# A nanobody against a rhodanese-related sulfurtransferase

The binder covered a patch of strand, loops and helices on a rhodanese-related sulfurtransferase from Endozoicomonas, where aromatic side chains lay close to positively charged ones. Nothing here was measured: all structures and effects on binding are computational predictions.

Target sequence: MSASKLHYFFALFLTVLCNHLFAGELDQAKAYDKHYPEIKYQDLRKSIDAGEVFIIDVNSEQTYKQGHLPTAVSMVDEKKLEERMPFNKDYPIVVYCGGPQCTAWYKGADFAAARGYNSIRHYKGGLKDWKAQGERLSTTAN

Starting nanobody: DVQLVESGGGLVQPGGSLRLSCAASESISGINNMAWYRQGPGEQRELVAVINSRGSTNYADSVKGRFTISRDNAKNMVYLLMSNLRPEDTAVYYCNRYPGEPWGQGTQVTVSS

The predicted pose of the binder on its target:
């Protein structure tokens, strides 16, 4: 292979490799940081009734103890949360916090995504919407 | 608090079978998911099997095909039938609602020749 062909091949290889790394990393970061689909009250209620959802409460320990969604596990103790999480990585995960203006839920979503869970949605309405729907909160320790 | 009492553990040879029982102090009919967990010597507690209110089951890969979880809502009982037991199955086994706290005493299963 002549020196000019080797230079061309080497430059092309480096360009392609750099483009793949940057594009893939940026796309992945944007997908995980900004896009966890919403779940609405009715679908969440159905999933809870069927026992087919794992729910992460990202509120403070005090808020969790005062009332949380049925079956929700607090994120305050991450080791305890990991012990509870389903072994099927495609199992539906729902995260929530206090209400529509609370953004802390993404911490729970990122926590689950970092551990390989592939079906993560957020309940944007949180505690506020749950109560507005006429539901009672649970005080059961999970 | 709901109390869950595990029983049926013991010493068994490799290849043997045991049936674990979990008696609930209150009705389990309203509890969507019941589970068995285990903790081996020096290990973290791990989820073993889950059964939902409709009878659908899920198992850890390490026990799939050998263990069967079942529930009897009328008797407030949950069971774990363990077959073809291996030394690696040696652990304290805990019953709980899924996901659940607090933990009971558990029941010891020891698989040894």
């Amino acid at each position: 292979m002549s020196a000019s062909k080797l230079h061309y091949f080497f430059a092309l290889f480096l360009t392609v490799l750099c483009n793949h790394l940057f594009a893939g990393e940026l796309d992945q970061a944007k997908a995980y940081d900004k896009h966890y689909p919403e779940i609405k009250y009715q679908d969440l209620r159905k999933s809870i009734d069927a026992g087919e959802v794992f729910i992460i409460d990202v509120n403070s320990e005090q808020t969790y103890k005062q009332g949380h969604l049925p079956t929700a596990v607090s994120m305050v103790d991450e080791k305890k949360l990991e012990e509870r999480m389903p072994f099927n990585k495609d199992y539906p995960i729902v995260v929530y916090c206090g209400g529509p203006q609370c953004t802390a839920w993404y911490k729970g979503a990122d926590f689950a995504a970092a551990r390989g869970y592939n079906s993560i949605r957020h309940y944007k309405g949180g505690l506020k919407d749950w109560k507005a729907q006429g539901e009672r909160l649970s005080t059961t320790a999970n | 608090d709901v109390q869950l009492v595990e029983s049926g553990g013991g010493l068994v040879q490799p290849g043997g079978s045991l049936r674990l029982s979990c008696a609930a102090s209150e009705s389990i009919s309203g509890i969507n998911n019941m589970a068995w967990y285990r903790q081996g010597p020096g290990e973290q507690r791990e989820l073993v099997a889950v059964i939902n209110s409709r009878g659908s089951t899920n198992y850890a890969d390490s026990v799939k095909g050998r263990f069967t979880i079942s529930r009897d809502n009328a008797k407030n009982m949950v069971y774990l039938l363990m077959s073809n037991l291996r030394p690696e199955d040696t652990a304290v086994y805990y019953c709980n609602r899924y996901p659940g706290e607090p933990w009971g005493q558990g029941t010891q299963v020891t698989v040894s020749s």

Numbering runs sequentially along each chain and follows no antibody scheme. Each step applied script-chosen substitutions to the parent, the best nanobody so far.

## CDR1 and CDR2 at the rim

Step 1 combined Asn32Leu and Asn52Leu. In CDR1, Asn32 had hydrogen-bonded to the backbone of target Ile48 and rested against Gly51; in CDR2, Asn52 had grazed target Ala50, Gly51 and Glu52. The variant underperformed in silico and could not be placed reliably. Leucine's side chain cannot hydrogen-bond, which may have mattered.

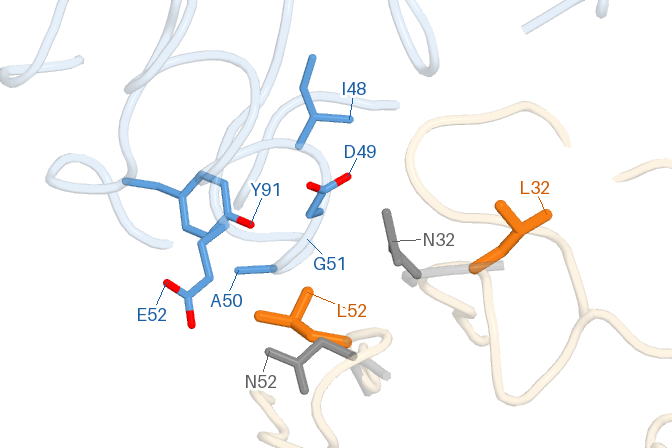
Asn32Leu and Asn52Leu overlaid on the parent's pose near target Ile48 to Glu52, with old side chains gray, new ones orange and target residues blue. Here and below, any dashes link polar atoms that lie close in one sampled model; some don't hold up in repeat predictions, and the text doesn't count them.

## CDR3 and the surface around target Phe54 and Arg84

Step 2 paired Arg54Asp, at a CDR2 position without steady contact, with Tyr98Phe. Tyr98 had packed against target Phe54 and hydrogen-bonded to the Arg84 backbone. The result was a predicted loss, with no dependable pose. Either the missing hydroxyl or the charge reversal could have contributed.

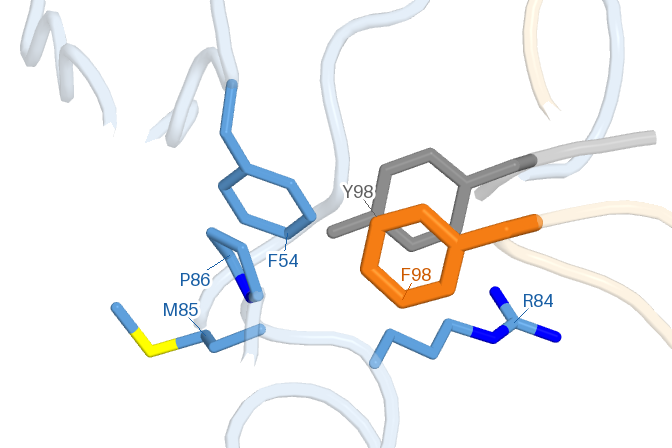
Tyr98Phe beside target Phe54, Arg84, Met85 and Pro86.

Step 3 introduced Tyr59Val and Pro99Val. Tyr59, in CDR2, had brushed target Phe87, while Pro99 had nestled against target Phe54, Thr71, Val73 and Arg84. The pair was predicted to be deleterious, and its placement was uncertain. Proline's rigid ring may have helped shape CDR3.

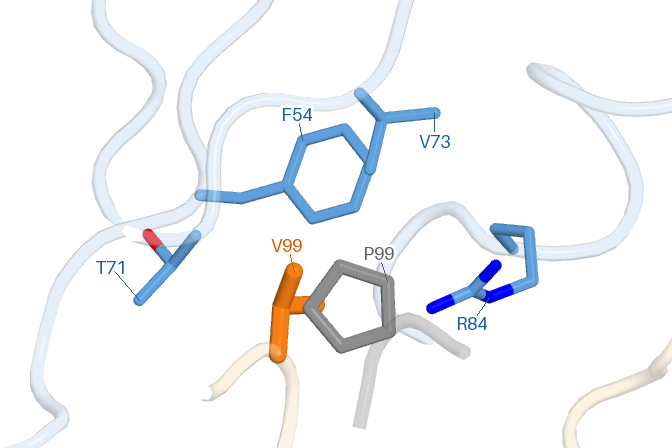
Pro99Val among target Phe54, Thr71, Val73 and Arg84.

In step 4, Asn32Asp and Tyr98Lys put charges in place of residues that had hydrogen-bonded to the target backbone. The modelled interface deteriorated, leaving no clear pose. Aspartate lacks asparagine's donor group and lysine lacks a flat ring, both plausible costs.

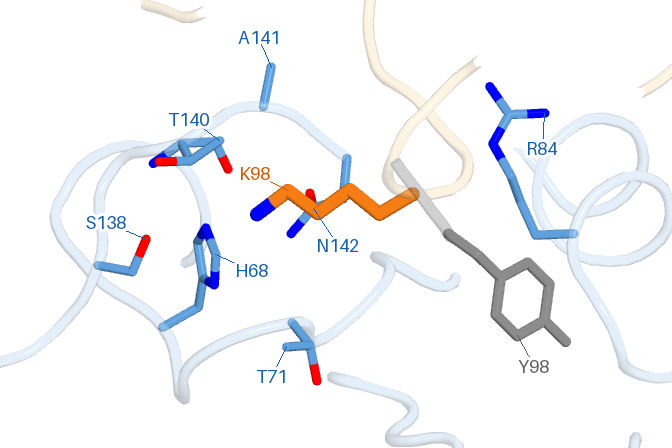
Tyr98Lys overlaid on the parent's pose, with target Thr71, Arg84 and Asn142.

Step 5 made Ser53Tyr, where CDR2 had skimmed target Asp49 and Ala50, and Tyr98Glu, beside target Phe54. It underperformed in silico and gave no trustworthy contacts. A carboxylate probably made a poor partner for the target's aromatic ring, though the added bulk at 53 could also have interfered.

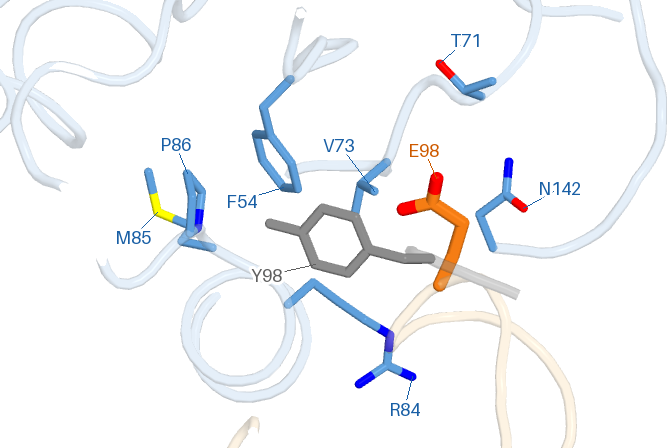
Tyr98Glu overlaid on the parent's pose near target Phe54, Arg84 and Pro86.

Step 6 joined Tyr98Arg, again beside target Phe54, to Gly100Ser, where the glycine backbone had hydrogen-bonded to target Arg84. A predicted loss followed, with the pose unresolved. The new arginine may have repelled Arg84, or serine may have restricted the loop.

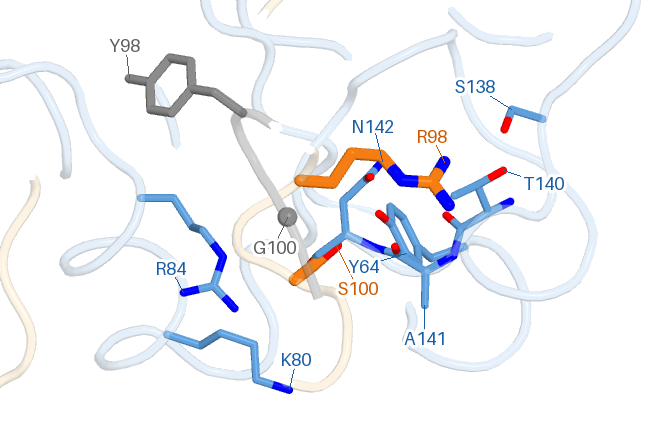
Tyr98Arg and Gly100Ser overlaid on the parent's pose near target Lys80, Arg84 and Asn142.

Step 7 combined Pro99Ser and Glu101Arg. The proline had sat against target Phe54 and its neighbours, and the glutamate had formed salt bridges with target Lys80 and Arg84. The modelled interface deteriorated and no reliable arrangement emerged. Reversing the charge plausibly turned attraction into repulsion, while serine may have loosened CDR3.

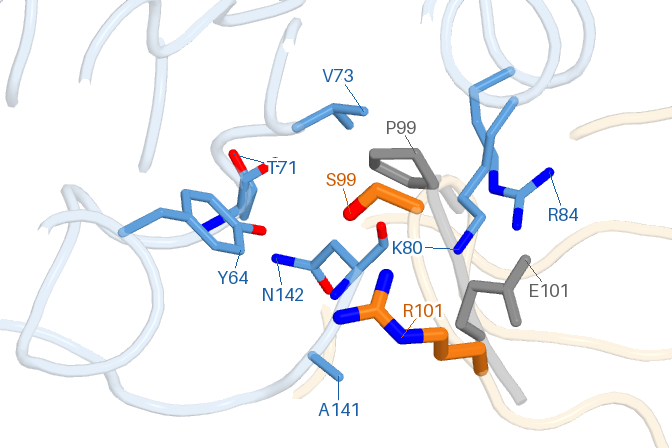
Pro99Ser and Glu101Arg overlaid on the parent's pose near target Thr71, Val73, Lys80 and Arg84.

Step 8 paired Arg54Ser, which replaced a residue without a steady partner, with Tyr98Trp, where tyrosine had met target Phe54 and the Arg84 backbone. The predicted gain was large, and this variant became the parent. Trp98 kept both interactions and added packing against target Arg84, Pro86 and Tyr91, while binder Pro99 traded target Phe54 for Asn142. The broader ring probably covered this largely hydrophobic patch more fully. Ser54 made no lasting contact, but its contribution was not tested separately.

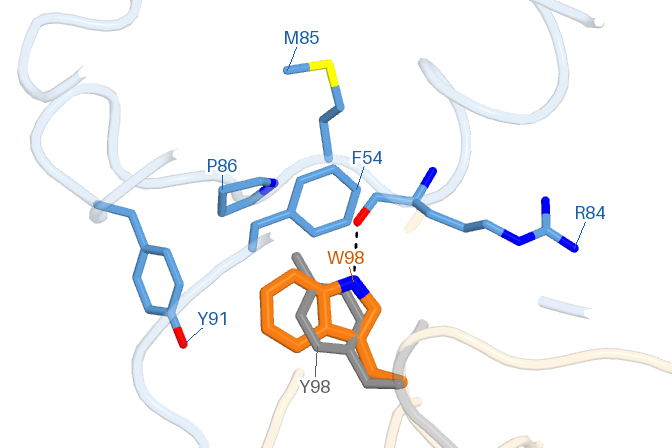
Tyr98Trp among target Phe54, Arg84, Pro86 and Tyr91.

Step 9 made Tyr59Ile, at the edge of target Phe87, and Trp98Tyr, replacing the ring that had reached target Pro86 and Tyr91. It underperformed by a wide margin in silico and had no convincing pose. Because binder Ser54 remained, this suggested that tryptophan had mattered, although Ile59 clouded the comparison.

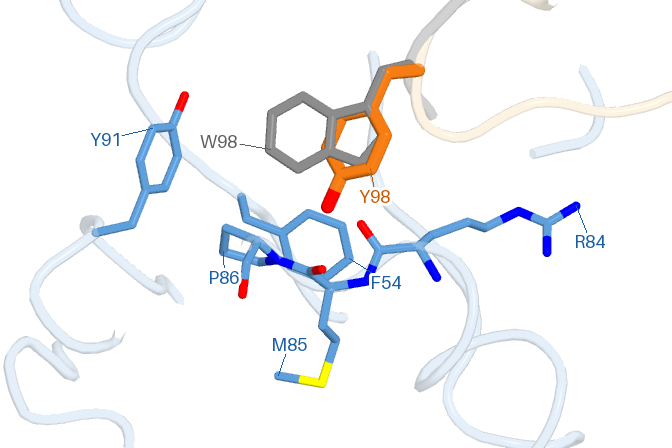
Trp98Tyr overlaid on the parent's pose near target Phe54, Pro86 and Tyr91.

## Polar contacts and the aromatic patch

Step 10 introduced Asn32His and Glu101Leu. In this parent, Asn32 had hydrogen-bonded to the backbone of target Asp49, and Glu101 had paired with target Lys80 and Arg84. The combination was predicted to be strongly deleterious, with placement left in doubt. Leucine cannot form salt bridges, and histidine may have fitted the rim poorly.

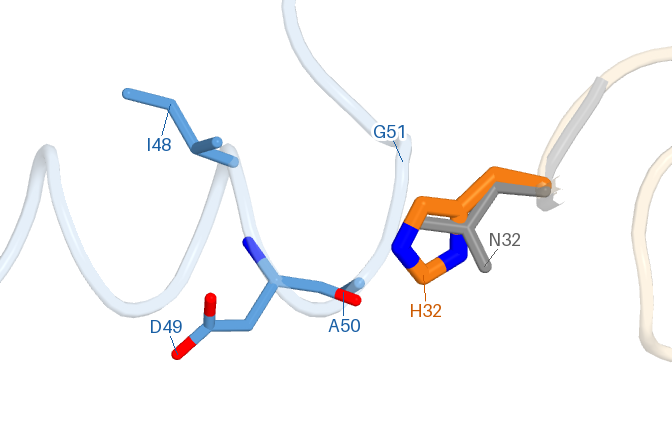
Asn32His overlaid on the parent's pose near target Ile48 to Gly51.

In step 11, Tyr59Asn and Gly100Ser altered a glancing contact with target Phe87 and a backbone partner of target Arg84. There was a predicted loss. Asn59 still brushed Phe87, but Ser100 only grazed the target, and the hydrogen bond passed to binder Pro99. That proline lost its packing against target Thr71 and Asn142, as did binder Trp98 against Arg84. Glycine may have allowed a loop shape that serine disfavored.

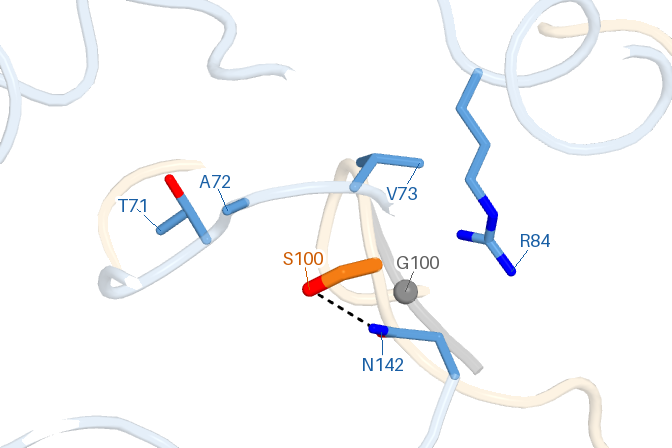
Gly100Ser near target Thr71, Arg84 and Asn142.

Step 12 combined Gly30Ser, at a CDR1 position without steady contact, and Trp98Phe, whose tryptophan had lain against target Phe54, Arg84, Pro86 and Tyr91. The modelled interface improved, and the variant became the parent. Ser30 found no steady partner. Phe98 kept Phe54, Pro86 and Tyr91 but gave up both packing and hydrogen bonding with Arg84.

The nanobody also shifted. CDR1 lost its hydrogen bonds to the backbone of target Asp49 and Gly51, while framework Tyr37 and Gln44 met target Arg84 and Lys80, respectively. Binder Arg45 came close to the like-charged Arg84. The smaller ring may have permitted a better overall seating, but phenylalanine had underperformed in step 2, so its value apparently depended on binder positions 30 or 54.

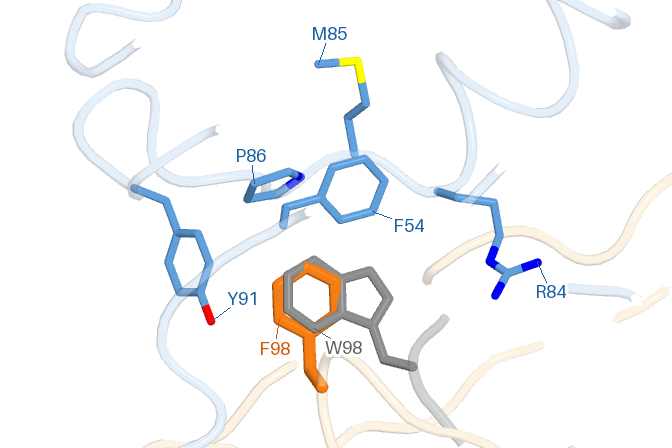
Trp98Phe among target Phe54, Arg84, Pro86 and Tyr91.

## The CDRs from target Phe87 to the C-terminal loop

Step 13 made Tyr59Trp and Pro99Ile. Tyr59 had lightly touched target Phe87, and Pro99 now lay against target Val53 and Phe54. A large predicted loss resulted, without a settled pose. As with valine and serine, losing proline's backbone constraint was a possible cause.

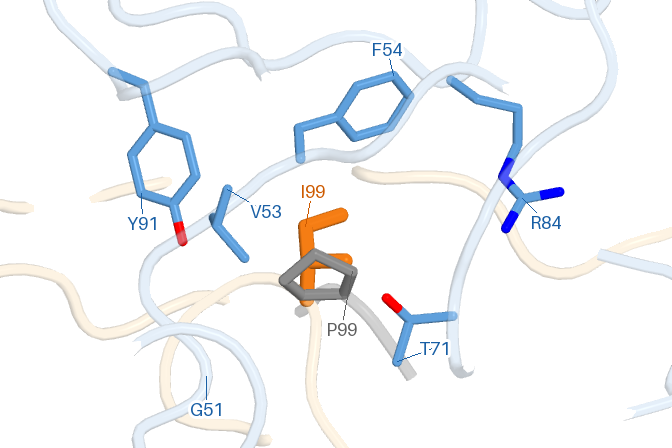
Pro99Ile near target Val53, Phe54 and Thr71.

Step 14 paired Asn32Tyr with Val50Ile. After the shift, Asn32 had hydrogen-bonded to target Glu52, while Val50 in CDR2 had leaned on target Phe87. The modelled interface deteriorated sharply, and new contacts could not be assigned. Either larger side chain may have crowded its site.

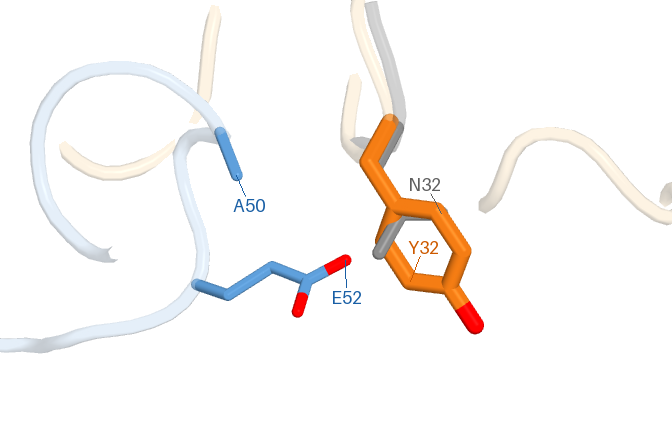
Asn32Tyr overlaid on the parent's pose near target Ala50 and Glu52.

Step 15 introduced Gly100Ser and Glu101Tyr. Gly100 had skimmed target Thr71 and Asn142, whereas Glu101 had hydrogen-bonded to target Ser138, Thr140, Asn142 and the Thr71 backbone. The variant greatly underperformed in silico and lacked a reliable pose. Tyrosine probably could not reproduce a network built around a compact carboxylate.

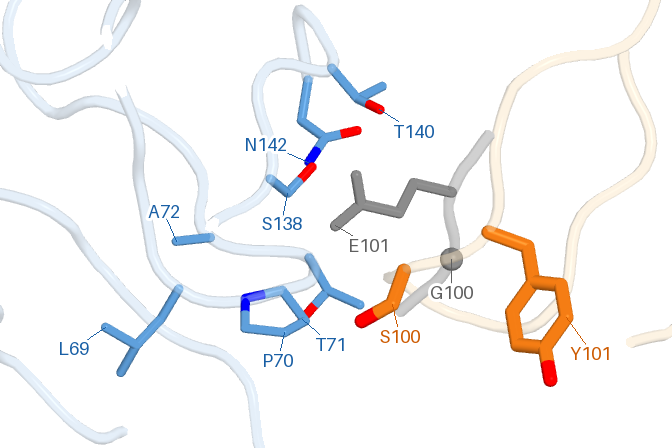
Gly100Ser and Glu101Tyr overlaid on the parent's pose near target Thr71, Ser138, Thr140 and Asn142.

Step 16 combined Asn33Ala and Ser53Arg. Asn33, in CDR1, had just reached target Gly51 and Tyr91, and Ser53 had no lasting partner. The pair was predicted to be strongly deleterious and could not be positioned with confidence. Those sparse contacts did not explain the result.

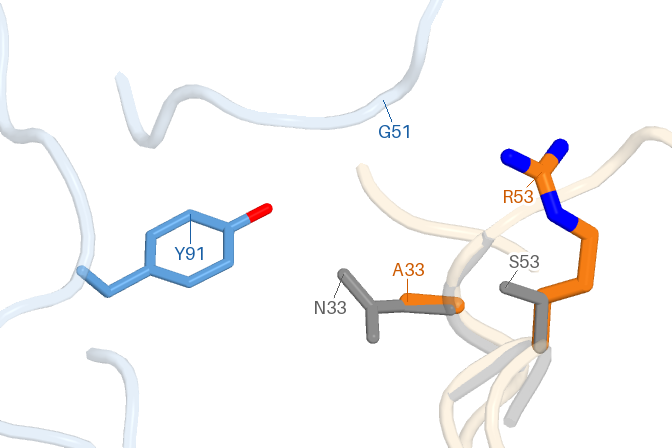
Asn33Ala and Ser53Arg overlaid on the parent's pose near target Gly51 and Tyr91.

In step 17, Phe98Tyr changed the ring against target Phe54, Pro86 and Tyr91, and Glu101Tyr replaced the hydrogen-bonding partner of the target's C-terminal loop. The predicted loss was large and the pose uncertain. Losing the carboxylate, as in step 15, may have been enough, so the added hydroxyl at 98 could not be judged alone.

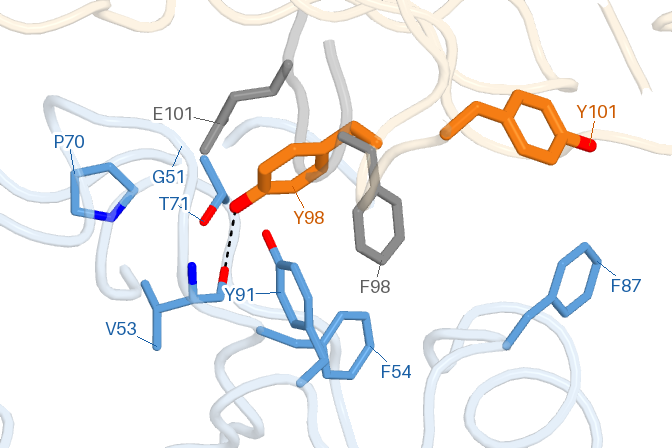
Phe98Tyr and Glu101Tyr near target Phe54, Pro70, Thr71 and Tyr91.

## The whole interface

The best design came from step 12. It carried Gly30Ser, Arg54Ser and Tyr98Phe, far outperformed the starting nanobody in silico, and had a confidently predicted interface.

Final nanobody: DVQLVESGGGLVQPGGSLRLSCAASESISSINNMAWYRQGPGEQRELVAVINSSGSTNYADSVKGRFTISRDNAKNMVYLLMSNLRPEDTAVYYCNRFPGEPWGQGTQVTVSS

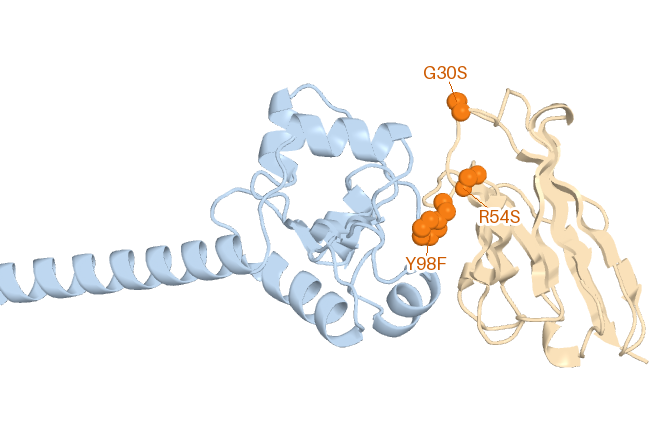
The final complex, with the target pale blue, the binder pale orange and side chains that differ from the start as orange spheres.

The predictions favored an interface carried by CDR3: a hydrophobic aromatic at 98 against target Phe54, Pro86 and Tyr91, followed by proline at 99, glycine at 100 and glutamate at 101 to engage the target's polar groups. Tryptophan suited position 98, and phenylalanine did better when accompanied by Ser30 and Ser54. Around this core, binder Asn32 hydrogen-bonded to the rim, binder Leu47, Val50, Asn58 and Ala60 enclosed target Phe87, and binder Tyr37 and Trp103 lay against target Arg84.

The predictions disfavored charged residues at 98, replacements at 32 or 99 through 101, and every variant altered at 53 or 59. Since substitutions always came in pairs, each single-position preference remains an inference.